The target is a TetR/AcrR family transcriptional regulator from Pseudomonadota.

Target sequence: MGTKGEGNRQRIVSAADNLFYRNGYNQTSFQDISDATGIPRGNFYYYFKTKDEILNAVVDSRVAELSTMLQQCEAATADARERLHLFTDMLEFKRDDVLQSGCPIGTLSSELAKAHGAVNDDSASDGLRQDRSGQELSRPEISRQEKSKQVFLLLRDWVQKQFAALGVDDAADLAMDLLARMQGVTVMACAFKDADFMRRSHREINDWIDMKTRNA

Starting minibinder sequence: MKNGKLLDSKKVDGLDIKVYRFTDDDGVVREAIAQHDGPHLLSVMYMTGEVVTDVAEFLAAREAFREADAQ

Predicted complex (target, then binder):
Amino acid sequence: MGTKGEGNRQRIVSAADNLFYRNGYNQTSFQDISDATGIPRGNFYYYFKTKDEILNAVVDSRVAELSTMLQQCEAATADARERLHLFTDMLEFKRDDVLQSGCPIGTLSSELAKAHGAVNDDSASDGLRQDRSGQELSRPEISRQEKSKQVFLLLRDWVQKQFAALGVDDAADLAMDLLARMQGVTVMACAFKDADFMRRSHREINDWIDMKTRNA
Amino acid sequence: MKNGKLLDSKKVDGLDIKVYRFTDDDGVVREAIAQHDGPHLLSVMYMTGEVVTDVAEFLAAREAFREADAQ
């Protein structure tokens, strides 16, 4: 006998991940996710009560999947420079997805940084909302931003470790620079639907890695 | 993937397009088309038309193709 509850939970997380990526987090309602799974409404609420709970599960799933991918890169080669090249190769491996929908990490992070839901008219949008007592209200978007940051932290820490293993003095800065370069490529490639730019940029990023690690 | 063999290689628009034959874990002989940019594997598509979208499968293919290329 299989565990139907575990299978259904996984189906919900997978459907949500796809909808957040293809249609956007803000455009995807809790109802949309429920409907996409085909799981009866009563059973759906057994697993998740809110879109925020589903977002947490999606982020956890992405962290787990990326952690596995990074471990597989480490298993494929002991050479830290080659590991960095493999990491950038994922950009081209995901080319069609990136051209269509951008980077799933960067696009989600950008959406969560915008302080709005169905109503983006909070004139006090400099970050905080308070009730009549003056108490600071909990802001779901701050919690969501912190959660989505976990994916970037995983990648940055791993990239930094590879640069450090190559003996560079500025490993933390180079890790941020690499991630910034890759994010910029995905934004421009998606905006212009330009596969040739993406391929050229991939080559230039690898050349940049080689240059920064030449003294290693 | 095992018993990998490079069947064909040609350069198209600056990319190496390679065809490989291999035996999967179920004992089925399969063929795949791979695009390379120098040492970088960019894509894998089975001759059935199925594009590899799973990272673990992609990295396993990369290793098998490197071994086949070395033969």

Every structure and every effect on binding described here comes from computational prediction, not from measurement.

The first step makes two substitutions in the binder's helix, A56M and R66S. Ala56 grazes the target's Gln72, and Arg66 forms a salt bridge with the target's Glu82. The variant is a much poorer predicted binder, with no reliable placement on the target, so the starting sequence remains the working design. Losing the charge pair may contribute, but the two effects cannot be separated.

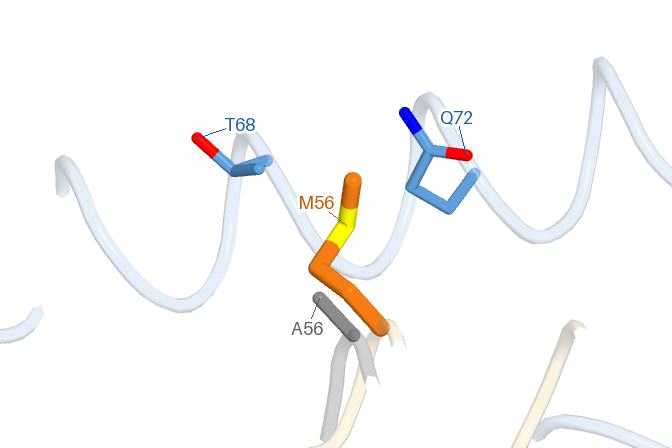
A56M beside the target's Thr68 and Gln72, with the old side chain gray, the new one orange and target residues blue. Here and below, any dashes link polar atoms that lie close in one sampled model; the discussion ignores those that don't recur across predictions.

Step 2 is V55F, in the same helix, where valine rests against the target's Met69 and Phe93. This gives a better predicted binder, which becomes the working design. Phe55 keeps those partners and reaches Gln72, Cys73 and Met90. The binder's Leu59 now meets the target's Leu86, while its Phe58 loses touch with Met90. The aromatic ring probably fills this largely hydrophobic patch more completely.

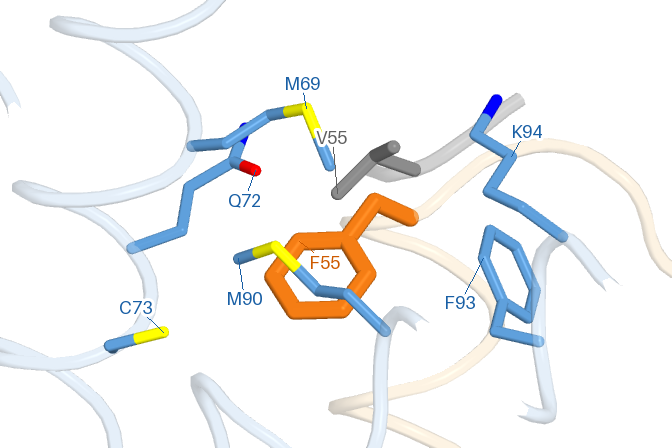
V55F among the target's Met69, Gln72, Cys73, Met90, Phe93 and Lys94.

Step 3 combines H40L and L59F. His40, on the binder's fourth strand, lies against the target's His85, Asp89, His202 and Asn206, hydrogen bonding to Asp89 and Asn206. Leu59 touches the target's Gln72 and Leu86. The result is a far poorer predicted binder, without a dependable pose, and is discarded. Leucine cannot make histidine's side-chain hydrogen bonds, though crowding by Phe59 could also be responsible.

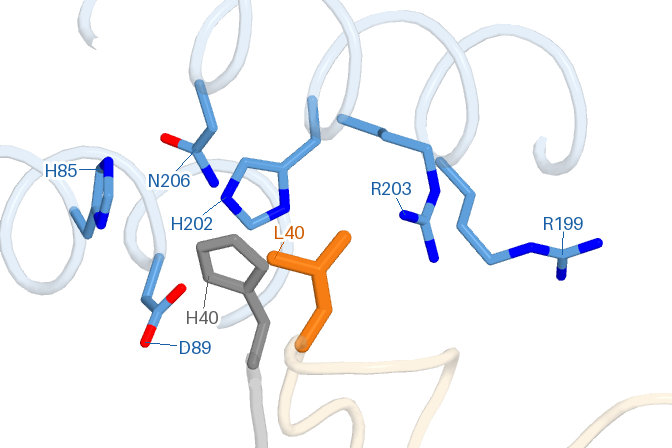
H40L near the target's His85, Asp89, Arg199, His202, Arg203 and Asn206.

In step 4, F55L replaces the ring that contacts the target's Met69, Gln72, Cys73, Met90 and Phe93. The leucine variant is a poorer predicted binder, so phenylalanine stays. Leu55 misses Cys73, and the binder's Leu59 loses its contact with Leu86. Hydrophobicity alone seems insufficient here, with size and shape also counting.

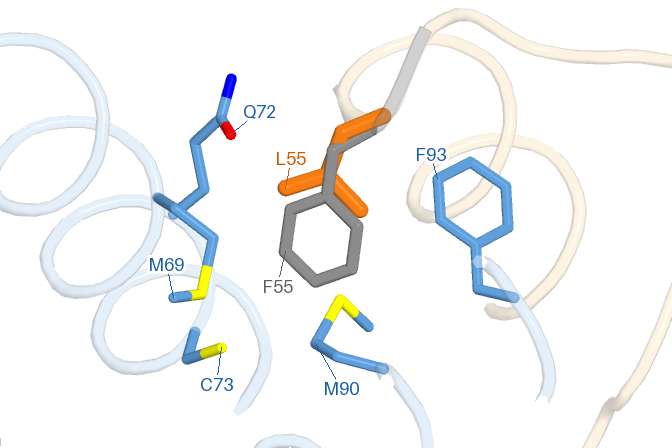
F55L with the target's Met69, Gln72, Cys73, Met90 and Phe93.

Step 5 tries F55P against the same patch. It yields a much poorer predicted binder that cannot be placed with confidence, and Phe55 is retained. Proline offers little reach and lacks a backbone amide hydrogen, so it may both vacate the patch and disturb the helix.

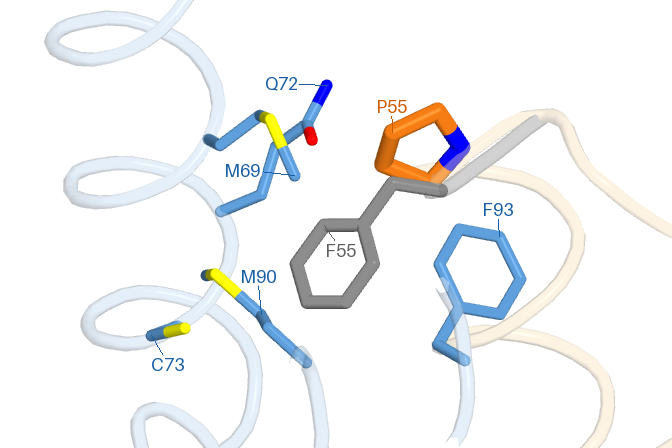
F55P, laid onto the earlier design's pose, with the target's Met69, Gln72, Cys73, Met90 and Phe93.

Step 6 pairs H40Q, in the polar site around the target's Asp89, with R66K, at the bridge to Glu82. The variant is rejected as a far poorer predicted binder. Gln40 touches only His202, Lys66 has no lasting partner, and Phe55 loses Gln72. New salt bridges, from the binder's Asp37 to Arg199 and its Arg62 to Asp89, do not compensate. Preserving polarity and charge apparently does not preserve the fit.

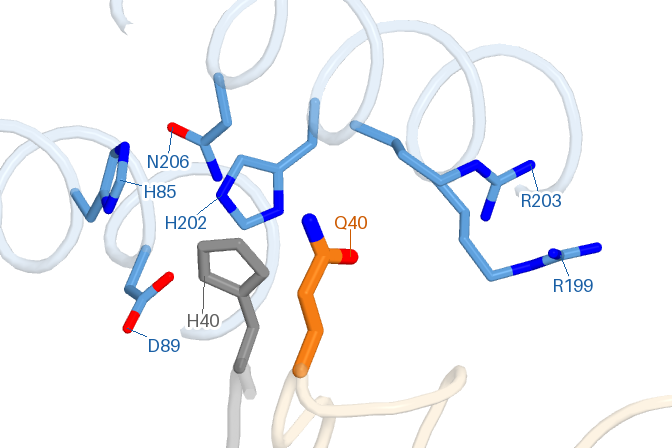
H40Q near the target's His85, Asp89, Arg199, His202, Arg203 and Asn206.

Step 7 brings together L15Q, F55L and R62V. Leu15, on the second strand, leans on the target's Arg199, and Phe55 covers the hydrophobic patch. Arg62, in the helix, pairs with the target's Glu82 and touches Leu86. A much poorer predicted binder results, with no trustworthy pose, and it is dropped. F55L alone cost less, suggesting that one or both of the other substitutions add harm.

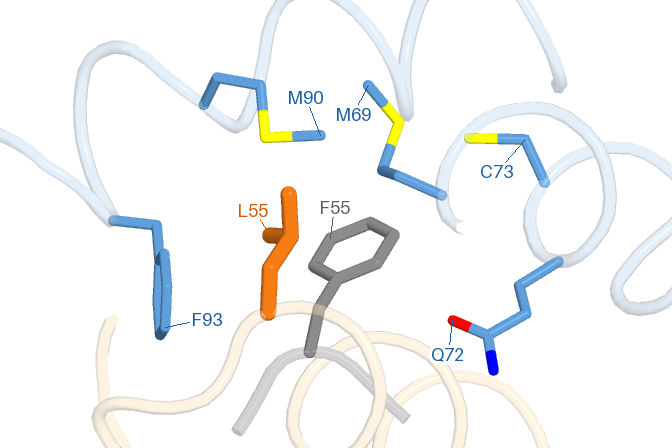
F55L surrounded by the target's Met69, Gln72, Cys73, Met90 and Phe93.

Step 8 introduces H40R, D54M and L59N. His40 occupies the polar site, the loop residue Asp54 brushes the target's Phe93, and Leu59 meets Gln72 and Leu86. This variant is a far poorer predicted binder, its position on the target uncertain, and is set aside. Arginine may be too long for the site, or asparagine too polar beside Leu86, but neither is tested alone.

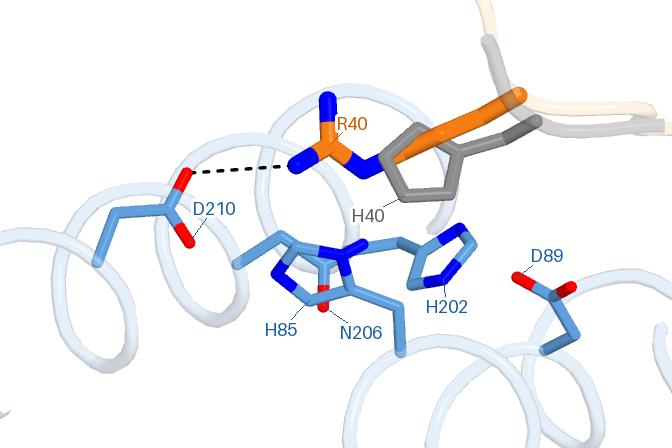
H40R near the target's His85, Asp89, His202, Asn206 and Asp210.

Step 9 comprises V29I, F58L and E63K. Val29, on the third strand, and Glu63, in the helix, have no consistent target contact, while Phe58 touches the target's Phe93. Together they make a better predicted binder, and all three enter the working design. Leu58 still meets Phe93, and Ile29 and Lys63 gain no partners, so the contacts do not explain the improvement.

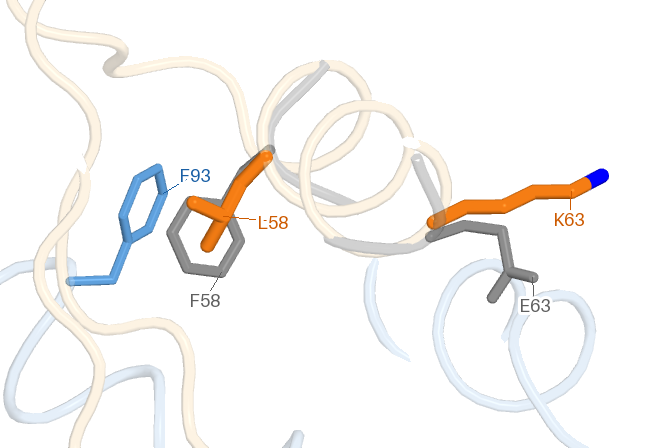
F58L and E63K, shown with the target's Phe93.

Step 10 is L41F, at a fourth-strand residue that only skims the target's Asp89. The variant is a much poorer predicted binder, and leucine is kept. Phe41 skims Asp89 too, leaving no explanation in the contacts. The larger ring might disturb the binder's own packing.

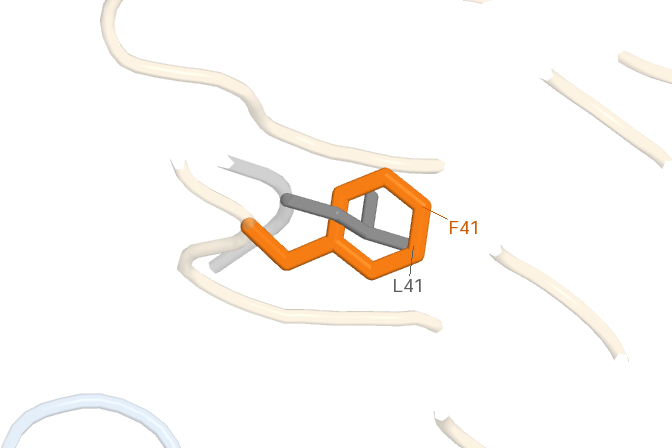
L41F, with no target residue close enough to be drawn.

Step 11 applies G14D, L15E and H40Y. Gly14, in a loop, grazes the target's Arg203, Leu15 rests on Arg199, and His40 hydrogen bonds to Asp89. The outcome is a far poorer predicted binder, which is not kept. Asp14 has no steady contact, and Glu15 gains a salt bridge with Arg199. Tyr40 still touches His85, His202 and Asn206 but loses Asp89, a loss that may outweigh the new charge pair.

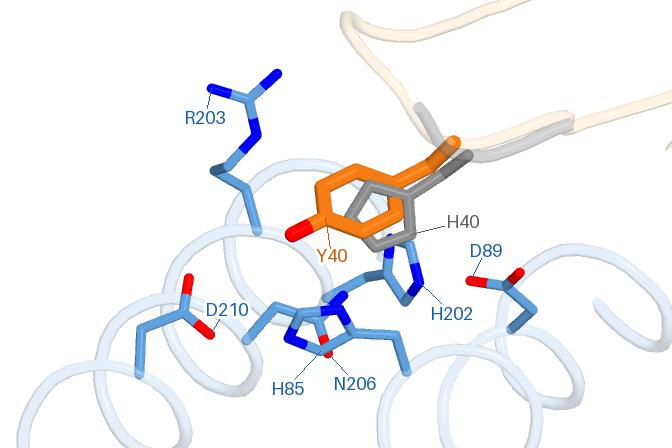
H40Y near the target's His85, Asp89, His202, Arg203, Asn206 and Asp210.

Step 12 makes H36Q in the third strand and A64V in the helix, where neither original residue consistently touches the target. This is a better predicted binder, and both substitutions are carried forward. The new side chains also lack steady target contacts, so any benefit is presumably indirect.

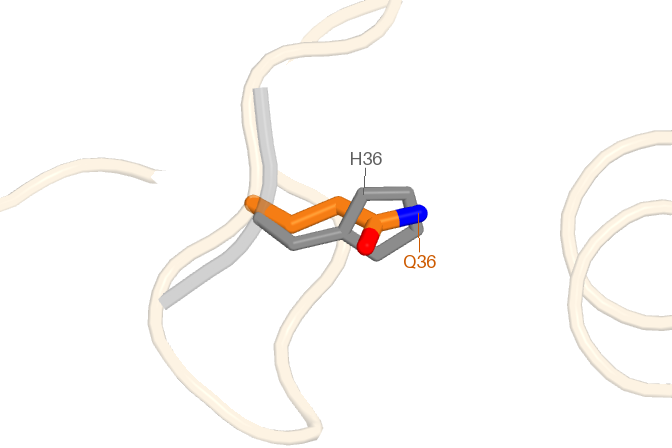
H36Q, with no target residue near enough to be drawn.

Step 13, R66H, changes only the arginine that pairs with the target's Glu82. Histidine makes a poorer predicted binder, and Arg66 remains. His66 finds no lasting partner, and Leu59 loses a contact that the working design makes with the target's Ala76. Shorter and mostly uncharged, histidine is probably unable to sustain the bridge.

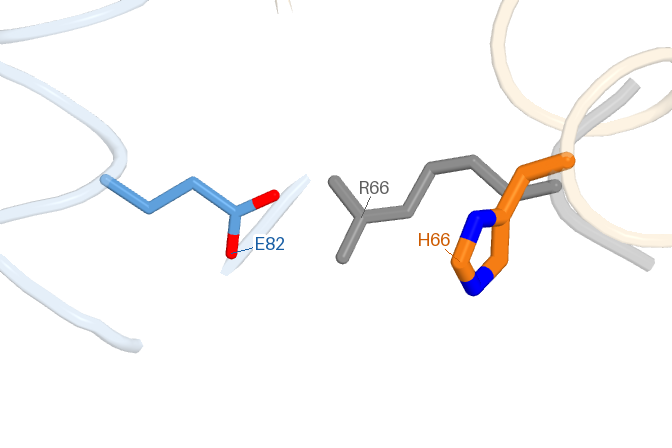
R66H with the target's Glu82.

Step 14 combines D13H, L42P and L59I. The loop residue Asp13 has a backbone hydrogen bond with the target's Arg199, Leu42 on the fourth strand touches Glu92, and Leu59 meets Gln72, Ala76 and Leu86. The variant, a much poorer predicted binder, is discarded. His13 and Pro42 lose their partners, and Ile59 misses Ala76. The binder's Pro39 and Leu41 gain contacts, but its Leu15, Asp37 and His40 lose interactions with Arg199, Arg203 and His202, respectively. Proline may distort the strand, although its effect is not isolated.

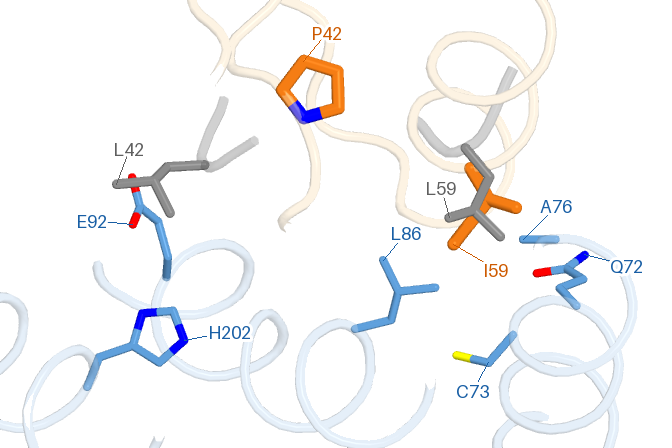
L59I and L42P with the target's Gln72, Cys73, Ala76, Leu86, Glu92 and His202.

In step 15, D13L and L15D replace residues that contact the target's Arg199, while L42N replaces the leucine against Glu92. These produce a far poorer predicted binder, leaving the working design unchanged. Asp15 forms salt bridges with Arg199 and Arg203, Asn42 still touches Glu92, and His40 gains a hydrogen bond to Asn206. However, Leu13 loses the backbone hydrogen bond and Leu59 loses Ala76. The added polar interactions may not repay those losses and the removal of hydrophobic side chains from the strands.

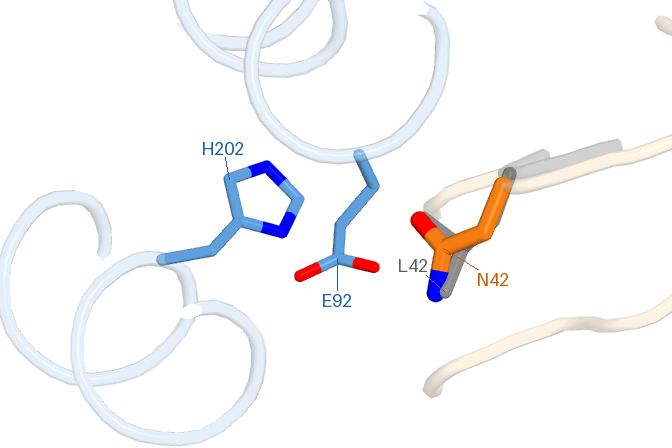
L42N with the target's Glu92 and His202.

Step 16 joins L41M and A56P, at residues that lightly touch the target's Asp89 and Gln72, respectively. This too is a much poorer predicted binder and is dropped. Met41 still only skims Asp89, while Pro56 settles against Gln72 and Phe55 loses that contact. Proline may shift the helix, but given the earlier result with L41F, replacing Leu41 could also matter.

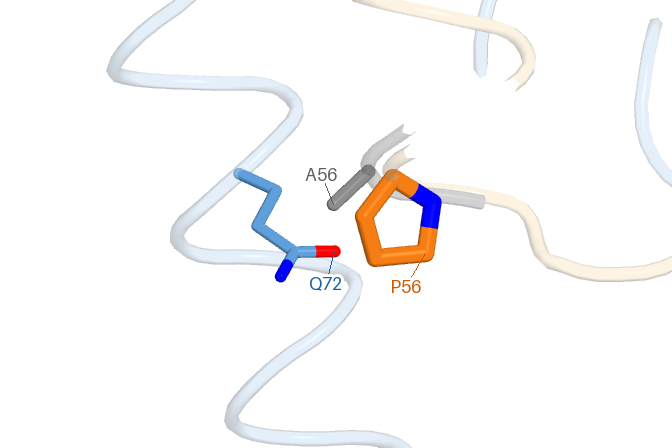
A56P beside the target's Gln72.

Step 17 makes two reversions: I29V, which has no steady target contact, and F55V, where the ring spans the hydrophobic patch. The variant is a poorer predicted binder, so Ile29 and Phe55 stay. Val55 touches the target's Met69, Met90 and Phe93 but not Gln72 or Cys73, and Leu59 loses Ala76. This agrees with step 2, though I29V may contribute.

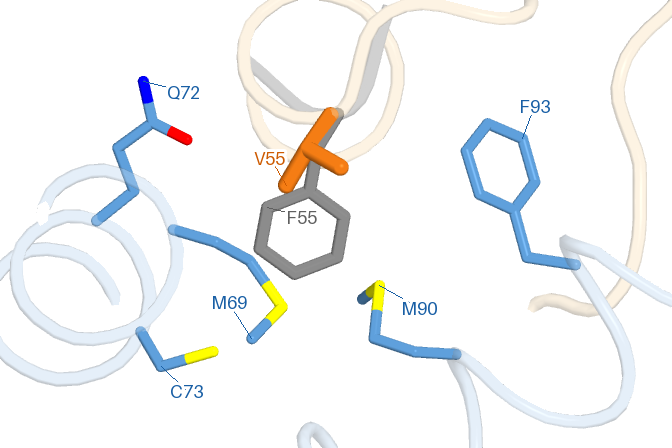
F55V with the target's Met69, Gln72, Cys73, Met90 and Phe93.

The best design overall is the one from step 12, carrying V29I, H36Q, V55F, F58L, E63K and A64V. It is a far better predicted binder than the starting sequence, and its interface is modelled with confidence.

Final sequence: MKNGKLLDSKKVDGLDIKVYRFTDDDGVIREAIAQQDGPHLLSVMYMTGEVVTDFAELLAARKVFREADAQ

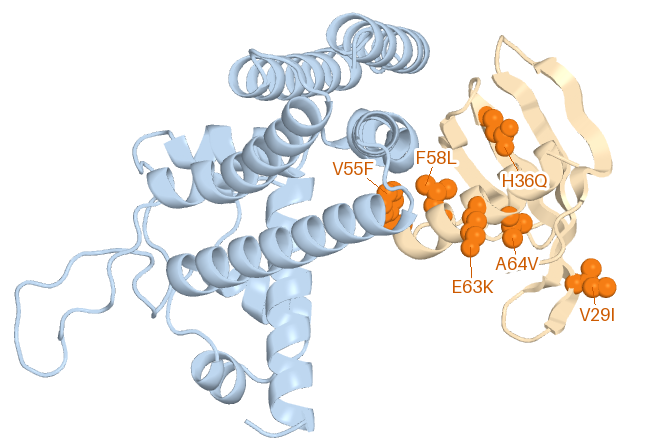
The final complex, with the target pale blue, the binder pale orange and side chains that differ from the start as orange spheres.

Against this target, the predictions favor a large aromatic side chain at binder position 55, covering the target's Met69, Gln72, Cys73, Met90 and Phe93. Beside it, Leu58 meets Phe93, and Leu59 meets Gln72, Ala76 and Leu86. The target's Glu82 appears to suit long, positive side chains, supplied by the binder's Arg62 and Arg66, with direct evidence for the latter.

On the binder's strands, the predictions favor keeping His40 hydrogen bonded to the target's Asp89, although every replacement came with other substitutions. The binder's Asp37 pairs with Arg203, Leu42 lies against Glu92, and Leu15 and the Asp13 backbone engage Arg199.

The predictions disfavor smaller residues at position 55, histidine at 66 and phenylalanine at 41. Variants with proline at 42, 55 or 56 all fare much worse, as do those with an acidic residue at 15 despite their added salt bridges, though among these only F55P is tested alone.